# Nanobody variants against zebrafish MYLIP-A

The target is the E3 ubiquitin-protein ligase MYLIP-A from Danio rerio.

Target sequence: MLCHVTRPDAVVMEIEVDAKANGEDCLNKVCRKLGIIEVDYFGLQFSGSKGENLWLNLRNRISQQMDNLTPCRLRLRVKFFVEPHLILQEQTRHLFFMHVKEDLHRGHLRMCSEQAQELSALLAQAEFGDYNQNTAKYWYTELCGSEPNQTTINSIIAKHKALEGLSQASVEYQALQLVSSLEHYGVEWHWARDAEAQRLAIGVGPEGIAICRDDFSLVNRISYPIIQIATQSGKSVYLTVTKESSDSVVLLFKLISNRAASGLYRAITETHAFYRCDT

Starting nanobody, numbered sequentially along the chain: EVKLVESGGGLVQPGGSLRLSCAASGFIFSDDTMSWYRQTPGKQRDLVADIDSEGSTKYADSVKGRFTISRDNTKNTVYLQMNSLKPEDTAVYYCTTYYRVYTLDLGTETYYWGQGTQVTVSS

Folding the sequences together gives this model.
Amino acid sequence: MLCHVTRPDAVVMEIEVDAKANGEDCLNKVCRKLGIIEVDYFGLQFSGSKGENLWLNLRNRISQQMDNLTPCRLRLRVKFFVEPHLILQEQTRHLFFMHVKEDLHRGHLRMCSEQAQELSALLAQAEFGDYNQNTAKYWYTELCGSEPNQTTINSIIAKHKALEGLSQASVEYQALQLVSSLEHYGVEWHWARDAEAQRLAIGVGPEGIAICRDDFSLVNRISYPIIQIATQSGKSVYLTVTKESSDSVVLLFKLISNRAASGLYRAITETHAFYRCDT
Amino acid sequence: EVKLVESGGGLVQPGGSLRLSCAASGFIFSDDTMSWYRQTPGKQRDLVADIDSEGSTKYADSVKGRFTISRDNTKNTVYLQMNSLKPEDTAVYYCTTYYRVYTLDLGTETYYWGQGTQVTVSS
Repeated sequence: MLCHVTRPDAVVMEIEVDAKANGEDCLNKVCRKLGIIEVDYFGLQFSGSKGENLWLNLRNRISQQMDNLTPCRLRLRVKFFVEPHLILQEQTRHLFFMHVKEDLHRGHLRMCSEQAQELSALLAQAEFGDYNQNTAKYWYTELCGSEPNQTTINSIIAKHKALEGLSQASVEYQALQLVSSLEHYGVEWHWARDAEAQRLAIGVGPEGIAICRDDFSLVNRISYPIIQIATQSGKSVYLTVTKESSDSVVLLFKLISNRAASGLYRAITETHAFYRCDT
Repeated sequence: EVKLVESGGGLVQPGGSLRLSCAASGFIFSDDTMSWYRQTPGKQRDLVADIDSEGSTKYADSVKGRFTISRDNTKNTVYLQMNSLKPEDTAVYYCTTYYRVYTLDLGTETYYWGQGTQVTVSS
């Protein structure tokens, strides 16, 4: 079975696995080819038939999870984010950095304009090196996805010049330190509806669950210690949470498909399990 | 308490037929996907058939056209009609559900399987 694995930098890897291979067999081959020993931070994503963005279950057969196997199309992504100083390999930090670069390009990072300009300068130093007045305008346009205004360009130039002589590895680390300070670092977002069919963005992160409106404004925050049980049934995910009175309440999230509900359920359970061991 | 109870296994000759049943309780059966898996000694459990809450089915290539999964939501029961049985179909057949529970303070996930029913196809 042939897998086309797209890296965070859009480079496609061709990975051949046994027809009965589990997801972890493919991930291990990808990480081995990239020289990554810190495999536990990464996963493989694919698209569901309703446009769902789904994590490949690493303990299950690939053929039983995918709608199309000729070729099997996967994306290598960071699944679990940690503080940059905990990452042992420079190659692992580089992949974290490429993931963050993609998120900035797509507008998925929420930050103030000062932080966005600082990140853009770090990305420019990492990819193109020291500031060069002859080509810098093209660099910033490519990194941002659209041409920034002159005031923004001038701010990025000043920040980029301040990075002169820093190595790619050094500025990638600084970029990760900046992004790790953001409110939603390491948060995975899922679309859902509550019991009254109001649209919600559910953020699954290292410390718990953020319940947000569709504009990402916070409605409620639930830490893992107050969650007793997570349940998936059909298209629904239920959380049994403990109130201060020691009473329990059940929260309902309804998703567009069984696979989407499984995705949210597994995001909660796997994120909890990962960071429970890491703390 | 979730319970899954399989029945209908046995010994049959090649080309014969069997109908497996799985009675389910302890969850909202009508909302969940039900599945049959089979396992030969020393191997992983392999998917045989799925049926979702809307009646849509999925089959392993090795059983397409010979096996039929169905469900009766009024009886909370899923069935596997197995026709044109081959020696390769010899296995323990397990019923399972996509209903899952994770207990956070223990860090454990519970999957629900029946005890299994033996199907043996030999002359």

All structures and binding outcomes here are computed predictions, and none comes from an assay.

## Leu104Asn + Leu106Lys

Both changes fall in the binder's CDR3 loop. Leu104 rests against target Tyr224, Ile227, Ile229 and His272 and pairs backbones with Gln228, while Leu106 only grazes target Arg276.

Predicted consequence of the pair: greatly weakened binding. The mutant has no reliable placement on the target. Putting polar asparagine into a largely hydrophobic site is a plausible cause, though lysine near the target arginine may contribute.

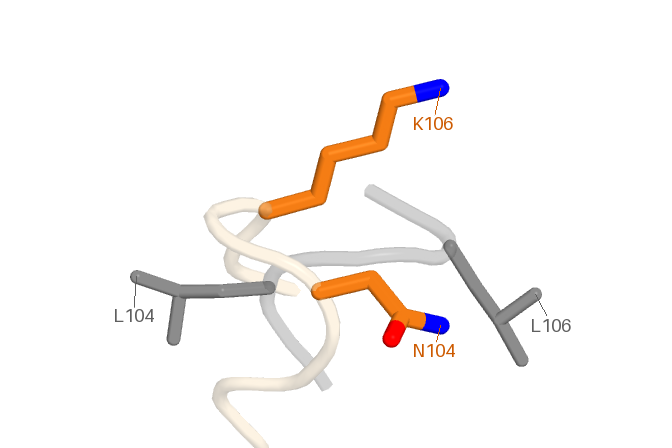
Leu104Asn + Leu106Lys, with the old binder overlaid on the new pose, old side chains gray, new ones orange, and no target residue (blue elsewhere) near enough to draw. Throughout, dashed lines are the polar contacts of just the one model drawn; the discussion ignores those that don't recur across predictions.

## Ile28Thr + Leu106Glu

In the starting binder, CDR1 Ile28 brushes target Ser233, and Leu106 lies at the edge of target Arg276.

The pair seems favorable to predicted binding, and this mutant becomes the baseline. Thr28 makes no lasting contact, and Glu106 still only skims Arg276. Charge attraction or less exposed hydrophobic surface may help, but the contacts do not settle which change matters.

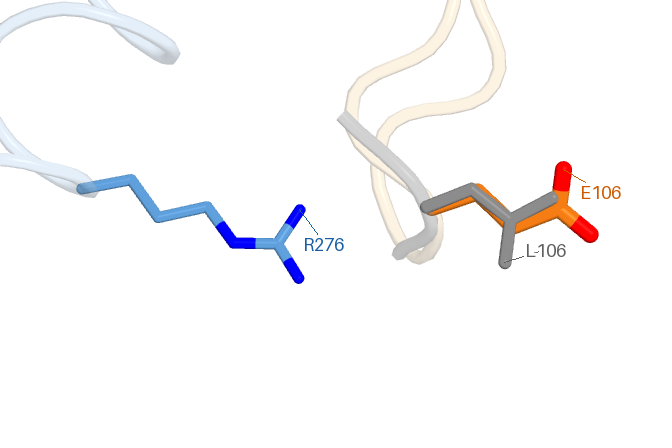
Leu106Glu beside target Arg276.

## Asp32His

Asp32, in CDR1, sits against target Ser233 and hydrogen-bonds to both it and the Gly234 backbone.

With Asp32His present, the binder's hold is expected to loosen sharply. No dependable bound structure emerges. The rigid histidine ring may fit poorly against this turn of the target.

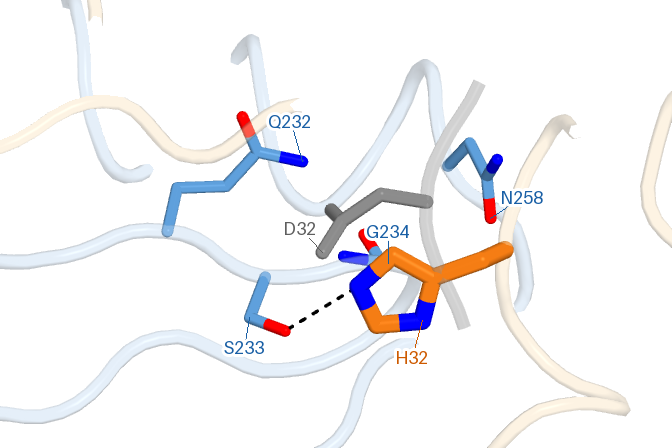
Asp32His with target Gln232, Ser233, Gly234 and Asn258.

## Asp32Leu + Tyr99Thr

This mutant replaces Asp32, the partner of target Ser233 and Gly234, along with CDR3 Tyr99, which lies against target Thr231 and Ser233.

Applied to the baseline, the pair is predicted to be roughly neutral and is not kept. Leu32 touches Ser233 without hydrogen bonding, while Thr99 now bonds to it. Binder Val2, Gly26 and Phe27 gain contacts, but the salt bridge from binder Glu54 to target Lys235 is among several lost. Gains and losses may cancel.

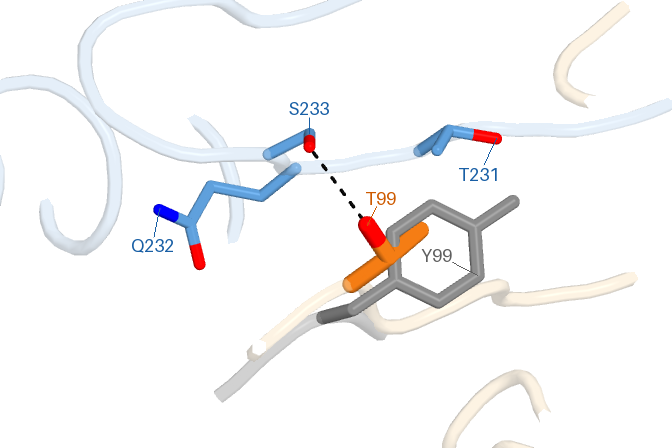
Tyr99Thr with target Thr231, Gln232 and Ser233.

## Lys58Gln

CDR2 Lys58 leans on target Gln64 and hydrogen-bonds to its backbone.

Predicted consequence of Lys58Gln: weakened binding. Gln58 keeps the hydrogen bond but loses the packing, and binder Lys43 ends up near the like charge of target Lys20. These costs may outweigh new framework hydrogen bonds to target Asn22 and Gln64.

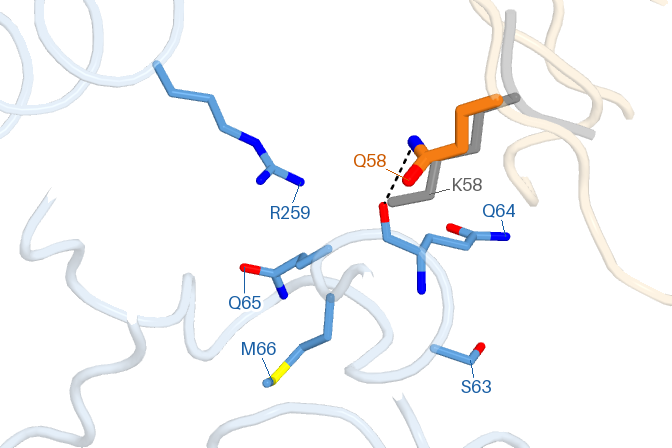
Lys58Gln with target Ser63, Gln64, Gln65, Met66 and Arg259.

## Asp32Asn + Val101Thr

Asp32 bonds to target Ser233 and Gly234, whereas CDR3 Val101 only lightly meets target Ile229, Ala230, Thr231 and Tyr265.

In the model, these changes appear favorable to binding, and both enter the baseline. Asn32 retains the aspartate's contacts, so they evidently need no negative charge. Thr101 settles against target Thr231, and its backbone bonds to Tyr265. That closer fit may explain the gain, although neither change is tested alone.

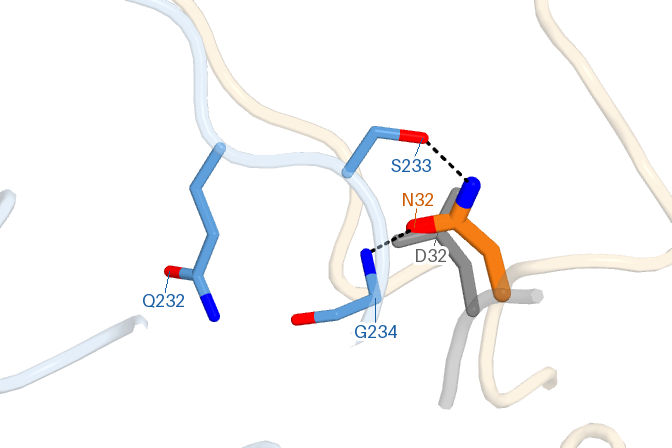
Asp32Asn with target Gln232, Ser233 and Gly234.

## Arg100Lys + Thr101Val

CDR3 Arg100 pairs backbones with target Gln232, hydrogen-bonds to Gln232 and Ser262, and lies against Tyr265, near the positive Arg266. Binder Thr101 contacts target Thr231 and Tyr265.

With both changes present, the computed hold loosens greatly, and no credible pose remains. Lysine keeps the charge but lacks arginine's flat, multiply bonding tip. Earlier baselines dock with Val101, which casts suspicion on Lys100 without isolating it.

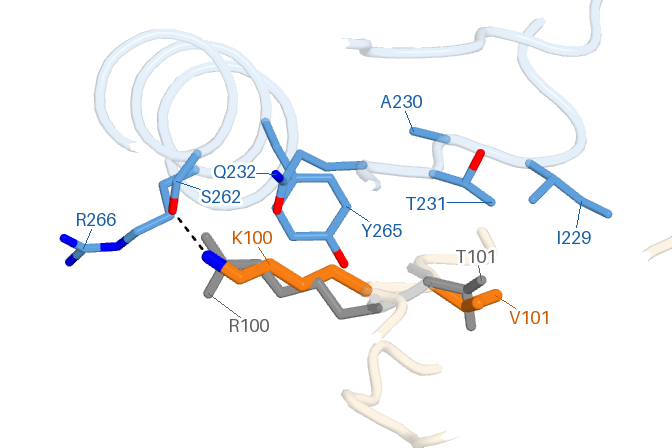
Arg100Lys + Thr101Val with target residues including Thr231, Gln232, Ser262 and Tyr265.

## Leu104Tyr

Leu104 occupies the site formed by target Tyr224, Ile227, Ile229 and His272.

Applied to this binder, Leu104Tyr is predicted to be strongly detrimental. Tyr104 hydrogen-bonds to the backbone of target Ile268 but loses Tyr224 and Ile229, and binder Asn32 lets go of target Ser233. Accommodating the hydroxyl may displace the ring and shift the binder.

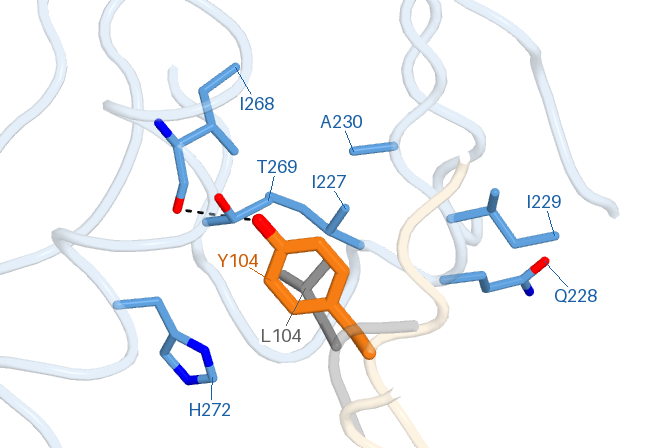
Leu104Tyr with target residues including Ile227, Ile229, Ile268 and His272.

## Leu104Thr

The same leucine, with its four packing partners, now gives way to a smaller, polar residue.

Predicted consequence of Leu104Thr: weakened binding. Thr104 bonds to the backbones of target Ile227 and Gln228 but no longer reaches Tyr224 or Ile229. The added hydrogen bonds apparently cannot repay the lost hydrophobic contact.

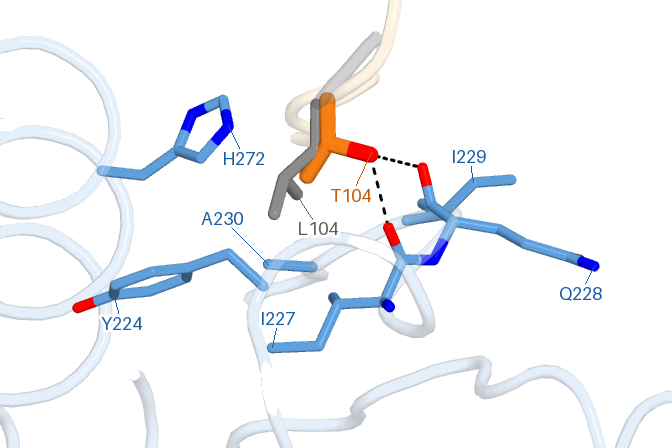
Leu104Thr with target residues including Tyr224, Ile227, Gln228 and His272.

## Arg100Gln + Thr101Val

In the baseline, Arg100 engages target Gln232, Ser262 and Tyr265, and Thr101 rests on target Thr231.

This pair seems highly unfavorable to modelled binding. The mutant finds no trustworthy pose. Glutamine would remove any repulsion from target Arg266, but may be too short to replace arginine's contacts. Losing Thr101 may add to the cost.

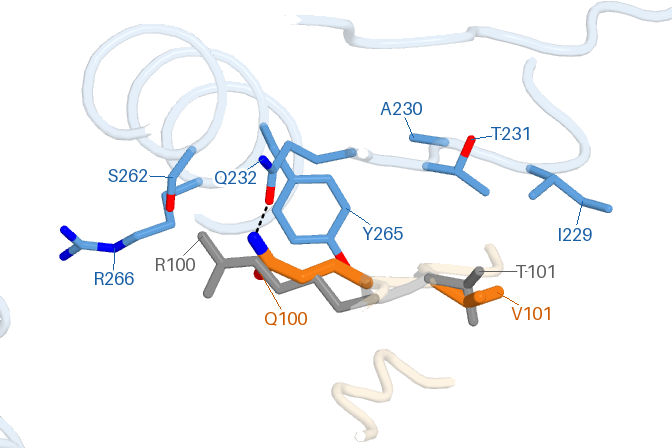
Arg100Gln + Thr101Val with target residues including Gln232, Ser262, Tyr265 and Arg266.

## Leu104Phe

Leu104, still against target Tyr224, Ile227, Ile229 and His272, is exchanged for an aromatic residue.

Provided Leu104Phe is present, the binder's hold is predicted to tighten, and this mutant becomes the baseline. Phe104 keeps all four partners and the backbone pairing, and adds packing against target Gln228, Ala230 and Ile268. The ring probably fills the site more completely without bringing a polar group to satisfy.

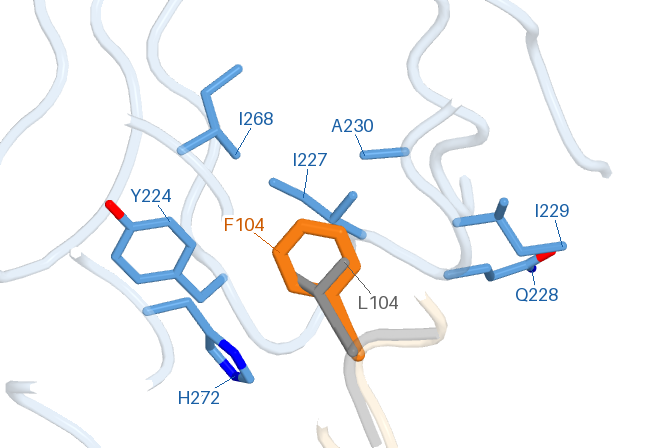
Leu104Phe with target residues including Tyr224, Ile229, Ala230, Ile268 and His272.

## Tyr98His + Phe104Tyr

CDR3 Tyr98 scarcely reaches target Gln232, while Phe104 spans the site between target Tyr224 and Ile268.

Applied together, the changes are predicted to be detrimental to binding. His98 remains marginal. Tyr104 loses Tyr224 and Ile268, and the backbones of binder Asp105 and Glu106 release target Arg276. The hydroxyl is the likelier cause, given Leu104Tyr, though His98 may share in the effect.

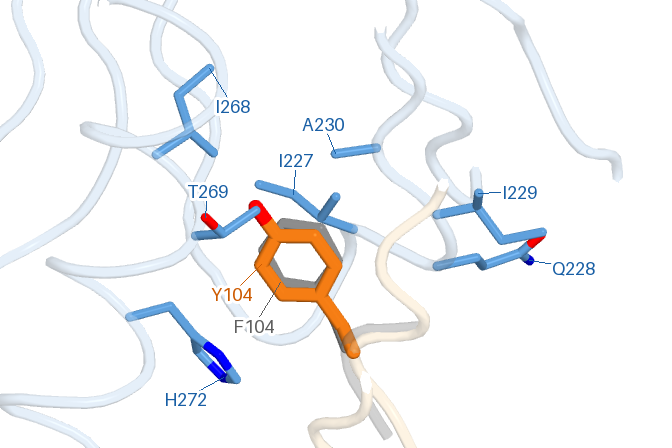
Phe104Tyr with target residues including Ile227, Ile229, Ile268 and His272.

## Thr101Tyr

Thr101 sits against target Thr231, with its backbone bonded to target Tyr265.

Predicted consequence of Thr101Tyr: much weaker binding. Tyr101 keeps both contacts and adds target Ile229, so the local contacts do not explain the drop. The bulky ring may strain the loop, and binder Lys43 again approaches target Lys20.

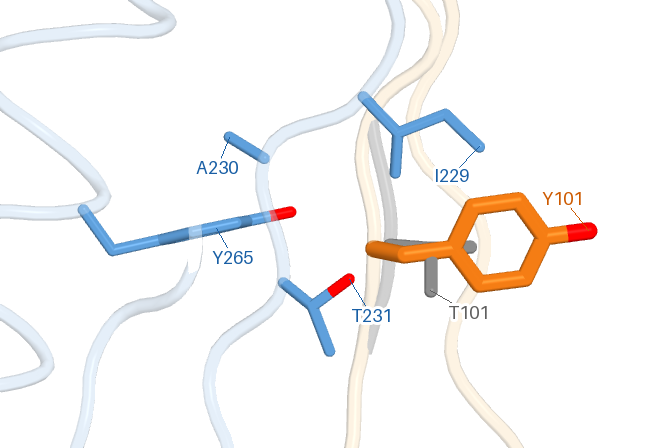
Thr101Tyr with target Ile229, Ala230, Thr231 and Tyr265.

## Arg100Ser

Arg100, which hydrogen-bonds to target Gln232 and Ser262 and lies on Tyr265, is changed on its own.

Placed in the baseline, Arg100Ser seems unfavorable to computed binding. Ser100 preserves the backbone pairing and the Tyr265 contact but loses both side-chain hydrogen bonds, suggesting that arginine's reach and bonding tip matter.

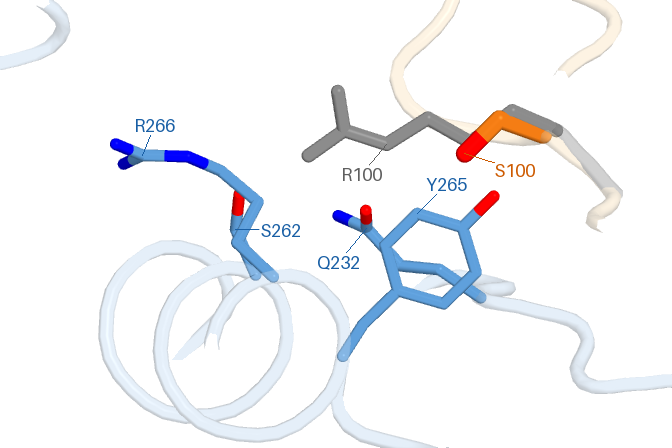
Arg100Ser with target Gln232, Ser262, Tyr265 and Arg266.

## Ile28Thr + Asp32Asn + Val101Thr + Leu104Phe + Leu106Glu

The best design carries these five changes. Its interface is modelled with confidence, and it is predicted to bind far better than the start.

Final sequence: EVKLVESGGGLVQPGGSLRLSCAASGFTFSDNTMSWYRQTPGKQRDLVADIDSEGSTKYADSVKGRFTISRDNTKNTVYLQMNSLKPEDTAVYYCTTYYRTYTFDEGTETYYWGQGTQVTVSS

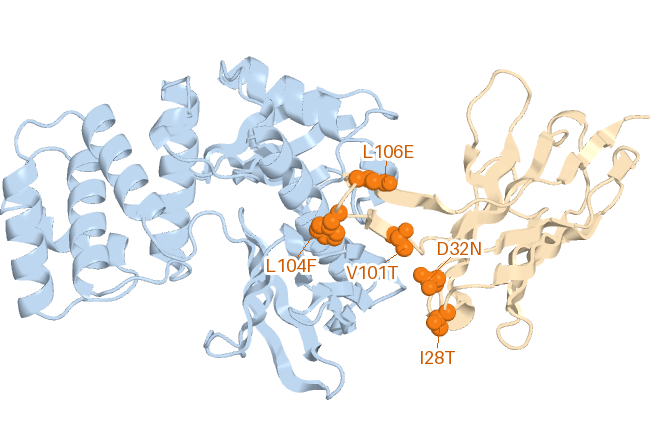
The final complex, with the target pale blue, the binder pale orange and the side chains that differ from the start as orange spheres.

The predictions favor a CDR3 that runs along the target's strand, with binder positions 100, 102 and 104 pairing backbones with target Gln232, Ala230 and Gln228. Position 104 does best with a large nonpolar side chain, phenylalanine ahead of leucine. Arginine is preferred at 100 and compact threonine at 101. Binder Tyr102, never varied, lies against the target helix at Tyr265, Thr269 and His272.

Around this core, the favored design has a small hydrogen-bonding residue at 32 for target Ser233 and Gly234, lysine at 58, and glutamate at 106 near target Arg276. The predictions argue against polar groups at 104, even tyrosine's hydroxyl, as well as rings at 32 or 101 and shorter replacements for Arg100.